The target is a DUF5640 domain-containing protein from Bacilli.

Target sequence: MSCFAFFTIFLLTACGASTQDNLQSQKWNVVATNGEAYTASFGQDTITFTFAGISMGFSYSIDGDVLTMERQDSDEGPISFNIEKNSDEYTFTAQTEDVKDQYGDLTLSEAK

Starting nanobody, numbered sequentially along the chain: EVQLVESGGGLVQAGGSLRLSCVASGIGANVNSAAWYRQPPGNERDWVATIFGRIEMYADSVKGRFTVSRDNAKNTLYLQMNSLEPEDTATYYCWDYLNDIWGQGTLVTVSS

In silico complex, binder last:
Amino acid sequence: MSCFAFFTIFLLTACGASTQDNLQSQKWNVVATNGEAYTASFGQDTITFTFAGISMGFSYSIDGDVLTMERQDSDEGPISFNIEKNSDEYTFTAQTEDVKDQYGDLTLSEAK
Amino acid sequence: EVQLVESGGGLVQAGGSLRLSCVASGIGANVNSAAWYRQPPGNERDWVATIFGRIEMYADSVKGRFTVSRDNAKNTLYLQMNSLEPEDTATYYCWDYLNDIWGQGTLVTVSS
Repeated sequence: MSCFAFFTIFLLTACGASTQDNLQSQKWNVVATNGEAYTASFGQDTITFTFAGISMGFSYSIDGDVLTMERQDSDEGPISFNIEKNSDEYTFTAQTEDVKDQYGDLTLSEAK
Repeated sequence: EVQLVESGGGLVQAGGSLRLSCVASGIGANVNSAAWYRQPPGNERDWVATIFGRIEMYADSVKGRFTVSRDNAKNTLYLQMNSLEPEDTATYYCWDYLNDIWGQGTLVTVSS
């Protein structure tokens, strides 16, 4: 935490980066419980996944602790994950069994 | 160690069909990080198709003619090739891009 809180009765100077800001700040290694592994890069409104020598983009939004993403060039509907931060890692837990079966639960760690 | 073995290649007339298989074997083997590539005679290997979750991705030259699919119970990645053209003549490879393992390839020859 590096910022300032402002308007609390207790002295708080917290201006934390949002979850989206933190995700955007670096590339992530992703390991999925379905056995897939790849890298992810978060842009302003698009996630880019890189695998198999190619890249694929999803539009995304974060509302609270929920990430929703949708493939930009497909008729597949949106998919959603619950976000949890654990130290320097993020866990994206699939909201439905169908998403979990397809994509798994994701663990994101800093790309080294 | 994981091994990939392609099969299903052969000689076929233009307009014909073939189905290729890529079988993964060995401890921990799966096809979740496997993709199809091909190497036309005298040329470099080019990406053909991959599946990510349930998302099927194809090179422009094969869209609408080829279908990639996966049977995890059999550790097998398939490539259904329809409406074959002489330009599809190549050795077709399966690549495990997570472990950087290539199969030995299966030759497809499409005659005019």

All structures and binding effects described here are computed predictions, not measurements.

## Mutant 1: positions 50 and 97

Once Thr50 to Ala in CDR2 and Tyr97 to Lys in CDR3 are introduced, the nanobody is predicted to bind more weakly than the starting design, which serves as the reference. Both original residues lie against target Phe51, and Tyr97 also meets target Ala52. The mutant cannot be placed reliably, and the two effects cannot be separated.

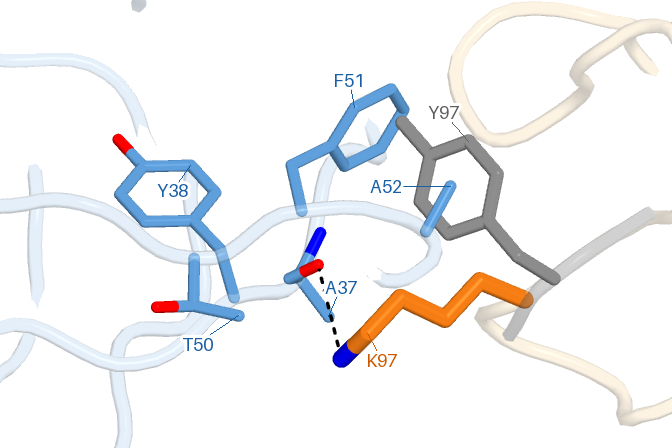
Tyr97 to Lys, with the old side chain gray, the new one orange, and target residues including Phe51 and Ala52 blue. Throughout, dashed lines are the polar contacts of just the one model drawn; only those that persist from model to model count as bonds in the text.

## Mutant 2: position 33

With Ser33 to Arg in CDR1, the binder is predicted to grip the target far better. Serine has no lasting contact, whereas arginine hydrogen-bonds to the backbone of target Gly35, probably thanks to its longer reach. Binder Phe52 also picks up target Tyr103, and binder Arg54 forms a salt bridge with target Glu76. This mutant becomes the reference.

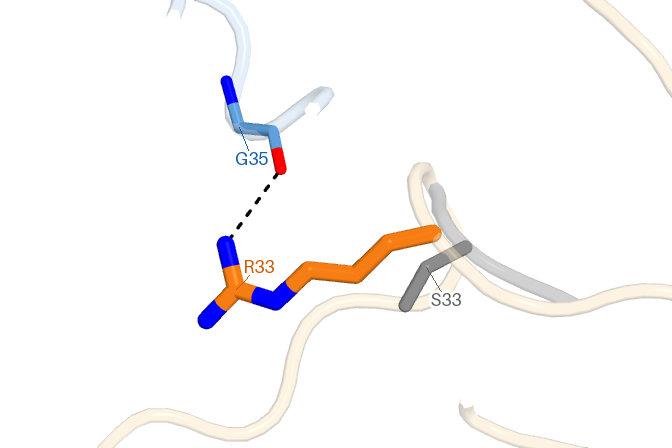
Ser33 to Arg beside target Gly35.

## Mutant 3: position 97

After Tyr97 to Arg, the modelled binder holds on far more loosely than the reference does. Tyrosine rests on target Phe51 and Ala52, and no dependable bound structure emerges with arginine. A flexible, charged side chain is probably a poor substitute for a ring on this nonpolar patch.

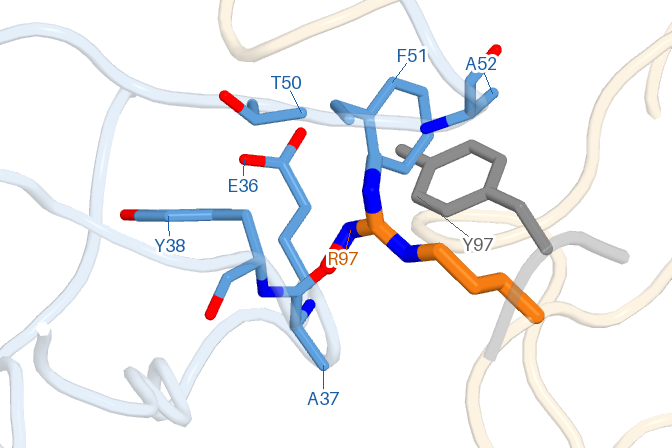
Tyr97 to Arg near target Tyr38, Phe51 and Ala52.

## Mutant 4: position 52

As long as Phe52 to Pro in CDR2 is included, the binder is expected to fall far short of the reference. Phenylalanine sits in a largely aromatic cluster of target Tyr38, Phe49, Phe51, Met56, Phe58 and Tyr103. Proline reaches only Phe51 of these, so it likely leaves the site underfilled, and it may also constrain the loop.

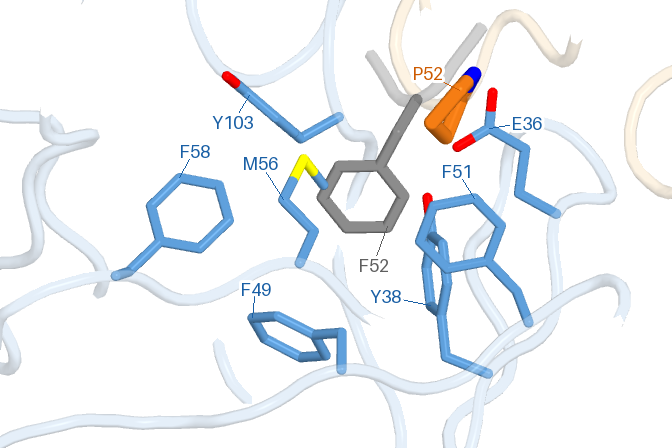
Phe52 to Pro among target Tyr38, Phe49, Phe51 and Met56.

## Mutant 5: positions 30 and 52

Once Asn30 to Tyr in CDR1 and Phe52 to Ser are introduced, predicted binding becomes far weaker. In the reference, Asn30 touches target Gly35 and Phe52 occupies the aromatic cluster; the mutant's placement is uncertain. Small, polar serine seems ill suited to that cluster, although neither edit is tested alone.

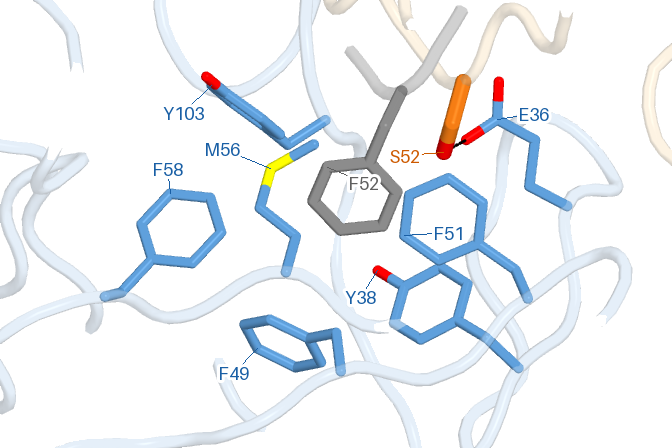
Phe52 to Ser, with target Tyr38, Phe49, Phe51 and Phe58.

## Mutant 6: position 52

With Phe52 to Ile, the binder's computed grip is far worse. Isoleucine contacts target Glu36, Tyr38 and Phe51 but misses Phe49, Met56, Phe58 and Tyr103. Hydrophobicity alone appears insufficient here: the size and flat face of the ring probably matter.

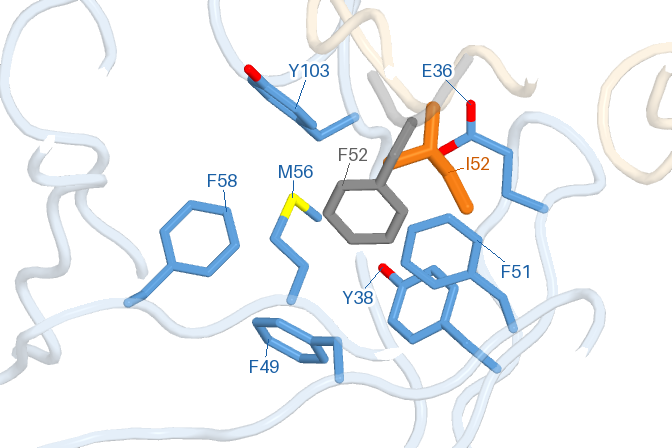
Phe52 to Ile near target Glu36, Tyr38, Phe49 and Phe51.

## Mutant 7: position 51

After Ile51 to Val in CDR2, the binder is predicted to hold on much more loosely than the reference. Isoleucine only grazes target Glu36 and valine makes no consistent contact, yet the binder shifts. Its Asn32 and Arg33 lose their hydrogen bonds to the backbone of target Asn34 and Gly35, and Arg33 turns to target Glu36 and Gln102. Ile51 may therefore act indirectly, by supporting the loop's shape.

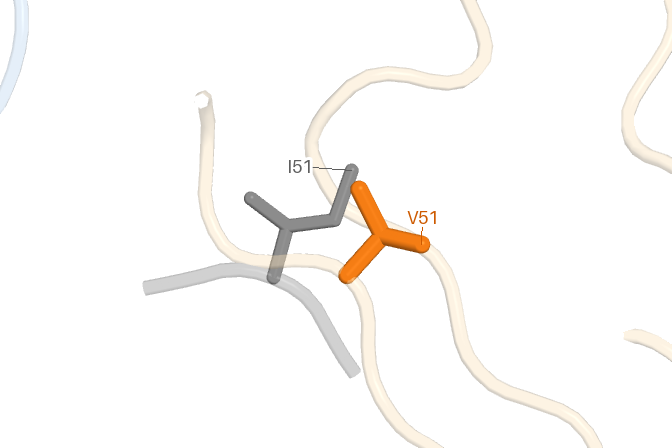
Ile51 to Val, with no target residue close enough to show.

## Mutant 8: position 32

With Asn32 to Ala included in CDR1, the binder is expected to outbind the reference. Alanine gives up a hydrogen bond to the backbone of target Asn34 but stays against target Gly35 and Glu36. That bond may not repay the cost of stripping water from asparagine's amide. The new reference carries Ala32 and Arg33.

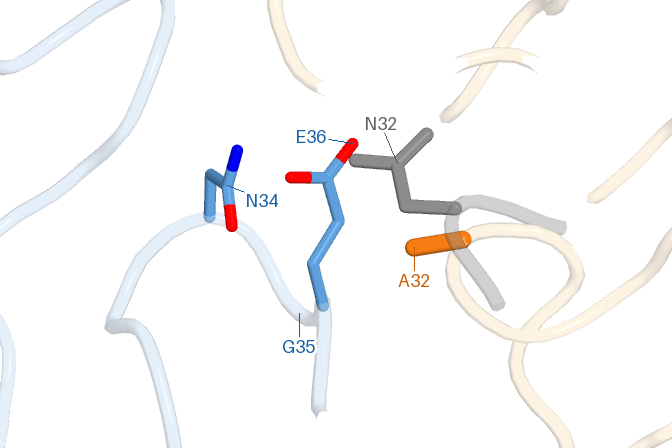
Asn32 to Ala beside target Asn34, Gly35 and Glu36.

## Mutant 9: position 97

Once Tyr97 to Arg is introduced into this updated reference, the nanobody becomes a far weaker binder in the prediction. As in mutant 3, the ring lying on target Phe51 and Ala52 is removed, and no trustworthy bound arrangement results.

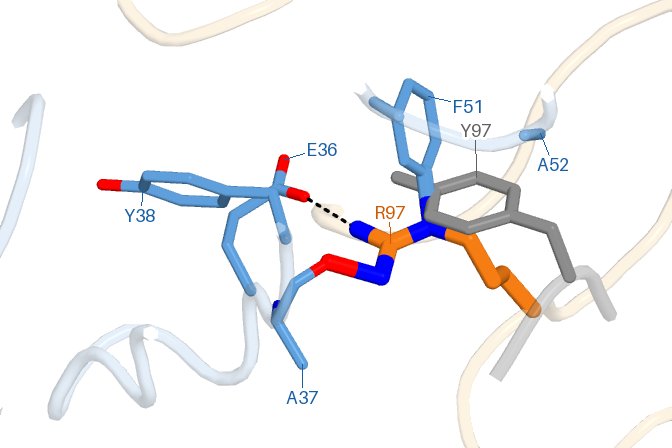
Tyr97 to Arg, with target Ala37, Tyr38, Phe51 and Ala52.

## Mutant 10: positions 50 and 97

With Thr50 to Ser and Tyr97 to Trp, the modelled binder grips the target far worse. Serine keeps target Phe51 but loses Ala52. Tryptophan keeps both, spreads onto target Ala37, Tyr38 and Thr39, and hydrogen-bonds to the Ala37 backbone. These broader contacts do not explain the drop, and either edit could be responsible.

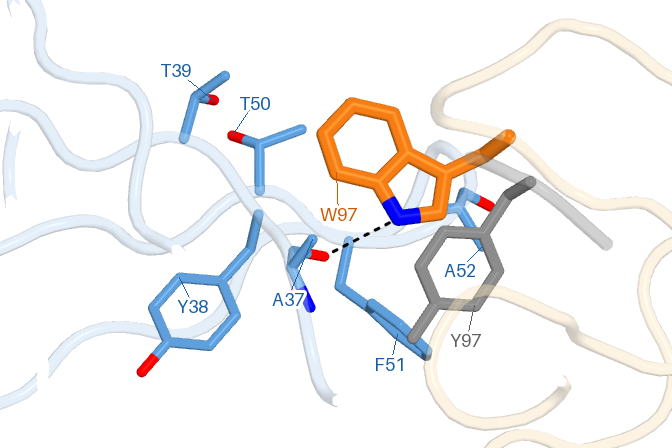
Tyr97 to Trp near target Ala37, Tyr38, Thr39, Phe51 and Ala52.

## Mutant 11: position 53

After Gly53 to Leu in CDR2, the binder is predicted to hold on about as tightly as the reference. Leucine retains the backbone hydrogen bond to target Glu36, adds one to target Arg71, and reaches the aromatic cluster. Meanwhile, binder Tyr37 and Thr50 lose their hydrogen bond and packing with target Ala52, and binder Phe52 loses target Phe58. Gains and losses plausibly cancel, and Gly53 stays.

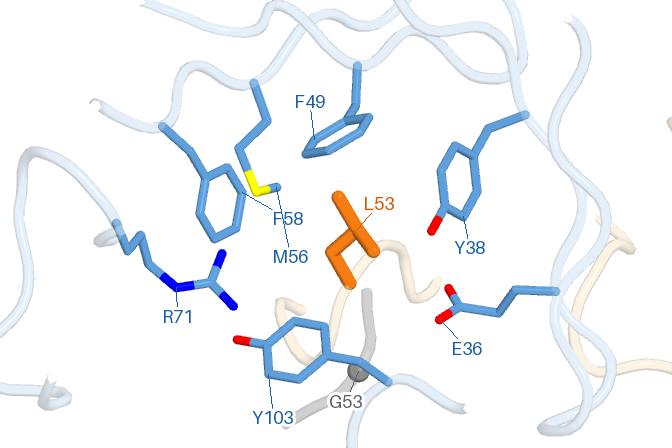
Gly53 to Leu among target Glu36, Tyr38, Phe58, Arg71 and Tyr103.

## Mutant 12: position 57

As long as Met57 to Phe in CDR2 is included, the binder is expected to underperform the reference by a wide margin. Both side chains touch target Phe51, Ile54 and Met56, but the same contacts with target Ala52 and Phe58 disappear as in mutant 11. The rigid ring may displace its neighbours while offering little in return.

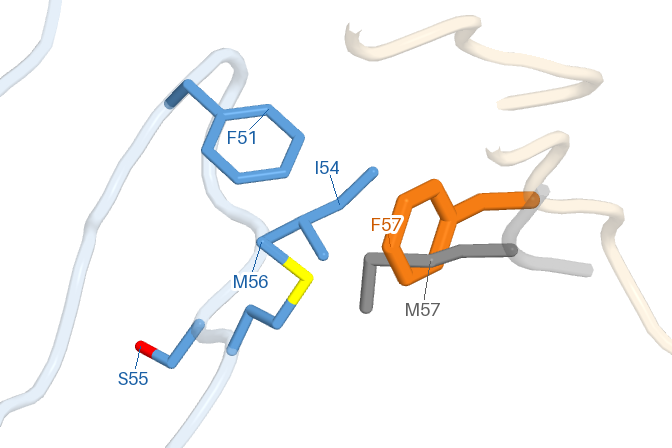
Met57 to Phe beside target Phe51, Ile54 and Met56.

## Mutant 13: position 54

Once Arg54 to Glu is introduced in CDR2, predicted binding weakens. Arginine forms a salt bridge with target Asp98 and leans on Gln102, while glutamate has only a backbone hydrogen bond to Gln102. Binder Ala32 also loses target Gly35 and Glu36. A negative charge is probably unwelcome near the target's acidic Asp98 and Glu76.

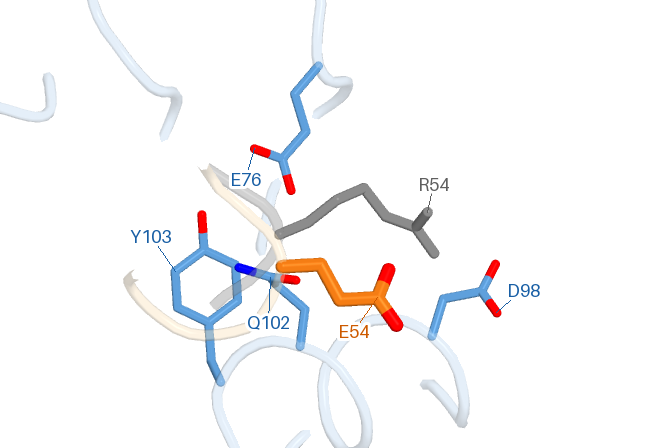
Arg54 to Glu near target Glu76, Asp98 and Gln102.

## Mutant 14: position 55

With Ile55 to Met in CDR2, the binder is predicted to grip the target worse. Methionine keeps target Met56 and Arg71 but loses Phe58, and the salt bridge from binder Arg70 to target Glu36 disappears. The slimmer, more flexible side chain may fit this edge of the cluster less snugly.

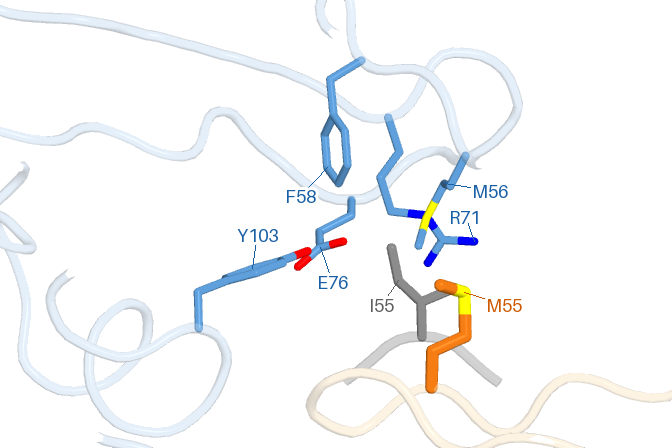
Ile55 to Met beside target Met56, Phe58 and Arg71.

## Mutant 15: positions 34 and 55

After Ala34 to Val in CDR1 and Ile55 to Tyr, the modelled binder holds on more tightly than the reference does. Tyrosine preserves the contacts with target Met56, Phe58 and Arg71 and adds hydrogen bonds to target Ser74 and Glu76, though binder Phe52 loses target Tyr103. A ring with a polar tip seems suited to this boundary between nonpolar strand and polar loop. Neither residue at binder position 34 steadily touches the target, but valine could contribute indirectly. Both edits enter the reference.

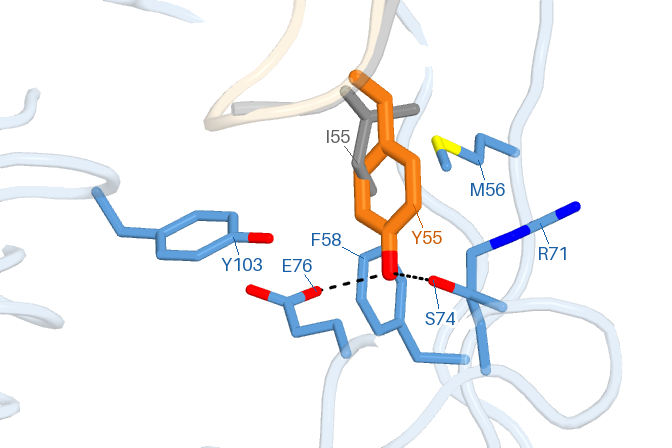
Ile55 to Tyr, with target Met56, Phe58, Arg71, Ser74 and Glu76.

## Mutant 16: positions 55 and 97

As long as Tyr55 to His and Tyr97 to Met are included, the binder is expected to trail far behind the reference. Histidine keeps target Met56 and hydrogen-bonds to Glu76 and Tyr103, but loses Phe58, Arg71 and Ser74. Methionine keeps target Phe51 but loses Ala52. Reduced packing at either position could account for the result.

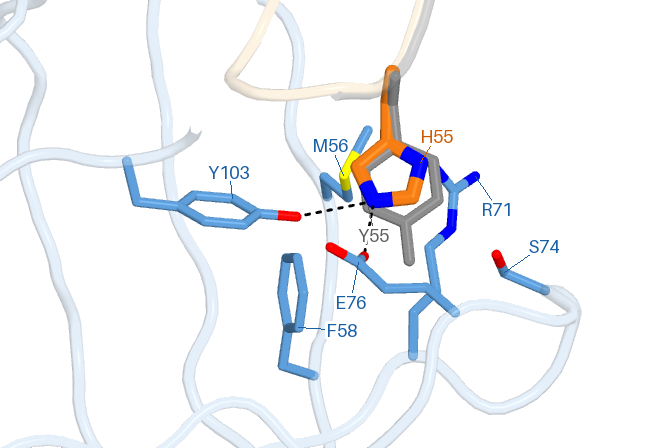
Tyr55 to His near target Met56, Phe58, Glu76 and Tyr103.

## Mutant 17: position 50

Once Thr50 to Tyr is introduced, the nanobody is predicted to become a far weaker binder. Threonine touches target Phe51 and Ala52, whereas tyrosine meets only Phe51. The ring may be too bulky for this spot, and a new hydrogen bond from binder Tyr97 to the backbone of target Ala37 apparently does not compensate.

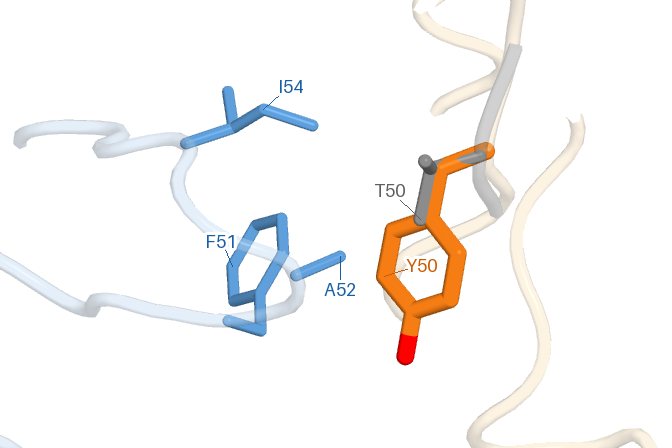
Thr50 to Tyr beside target Phe51, Ala52 and Ile54.

## The resulting design

The best design overall is mutant 15, which carries Asn32 to Ala, Ser33 to Arg, Ala34 to Val and Ile55 to Tyr. It is predicted to bind far better than the starting nanobody, with a confidently modelled interface.

Final sequence: EVQLVESGGGLVQAGGSLRLSCVASGIGANVARVAWYRQPPGNERDWVATIFGRYEMYADSVKGRFTVSRDNAKNTLYLQMNSLEPEDTATYYCWDYLNDIWGQGTLVTVSS

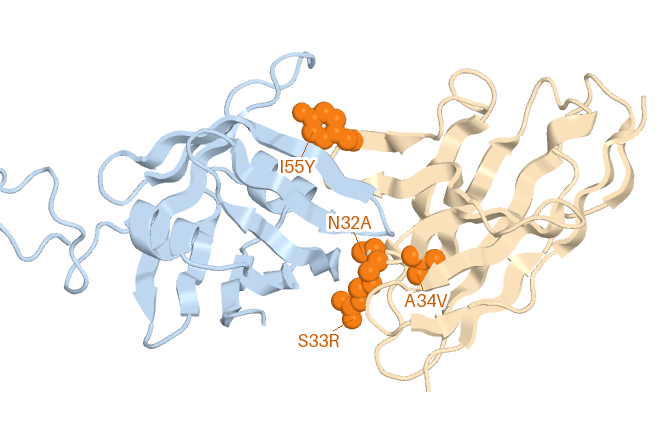
The whole final complex, with the target pale blue, the binder pale orange, and side chains that differ from the start as orange spheres.

## What this target wants

The predictions favor a binder that closely covers the nonpolar surface around target Phe51. Binder Phe52 fills the aromatic cluster, Tyr97 and compact Thr50 cover target Phe51 and Ala52, and flexible Met57 lies across target Phe51, Ile54 and Met56. Binder Tyr37, Trp47, Arg70, Trp95 and Leu98 also make contacts, but their preferences are untested.

Around that core, the predictions favor small alanine at binder position 32, arginine at 33 to reach the target backbone, and arginine over glutamate at 54. At 55 they favor tyrosine, which both packs and hydrogen-bonds, although it is only tested alongside Val34. Position 53 accepts glycine or leucine.

They argue against replacing the binder's ring at 52 with smaller side chains, placing positive charge at 97 or negative charge at 54, adding rings at 50 or 57, and using methionine at 55. Binder Ile51 is also best retained, even though it hardly meets the target.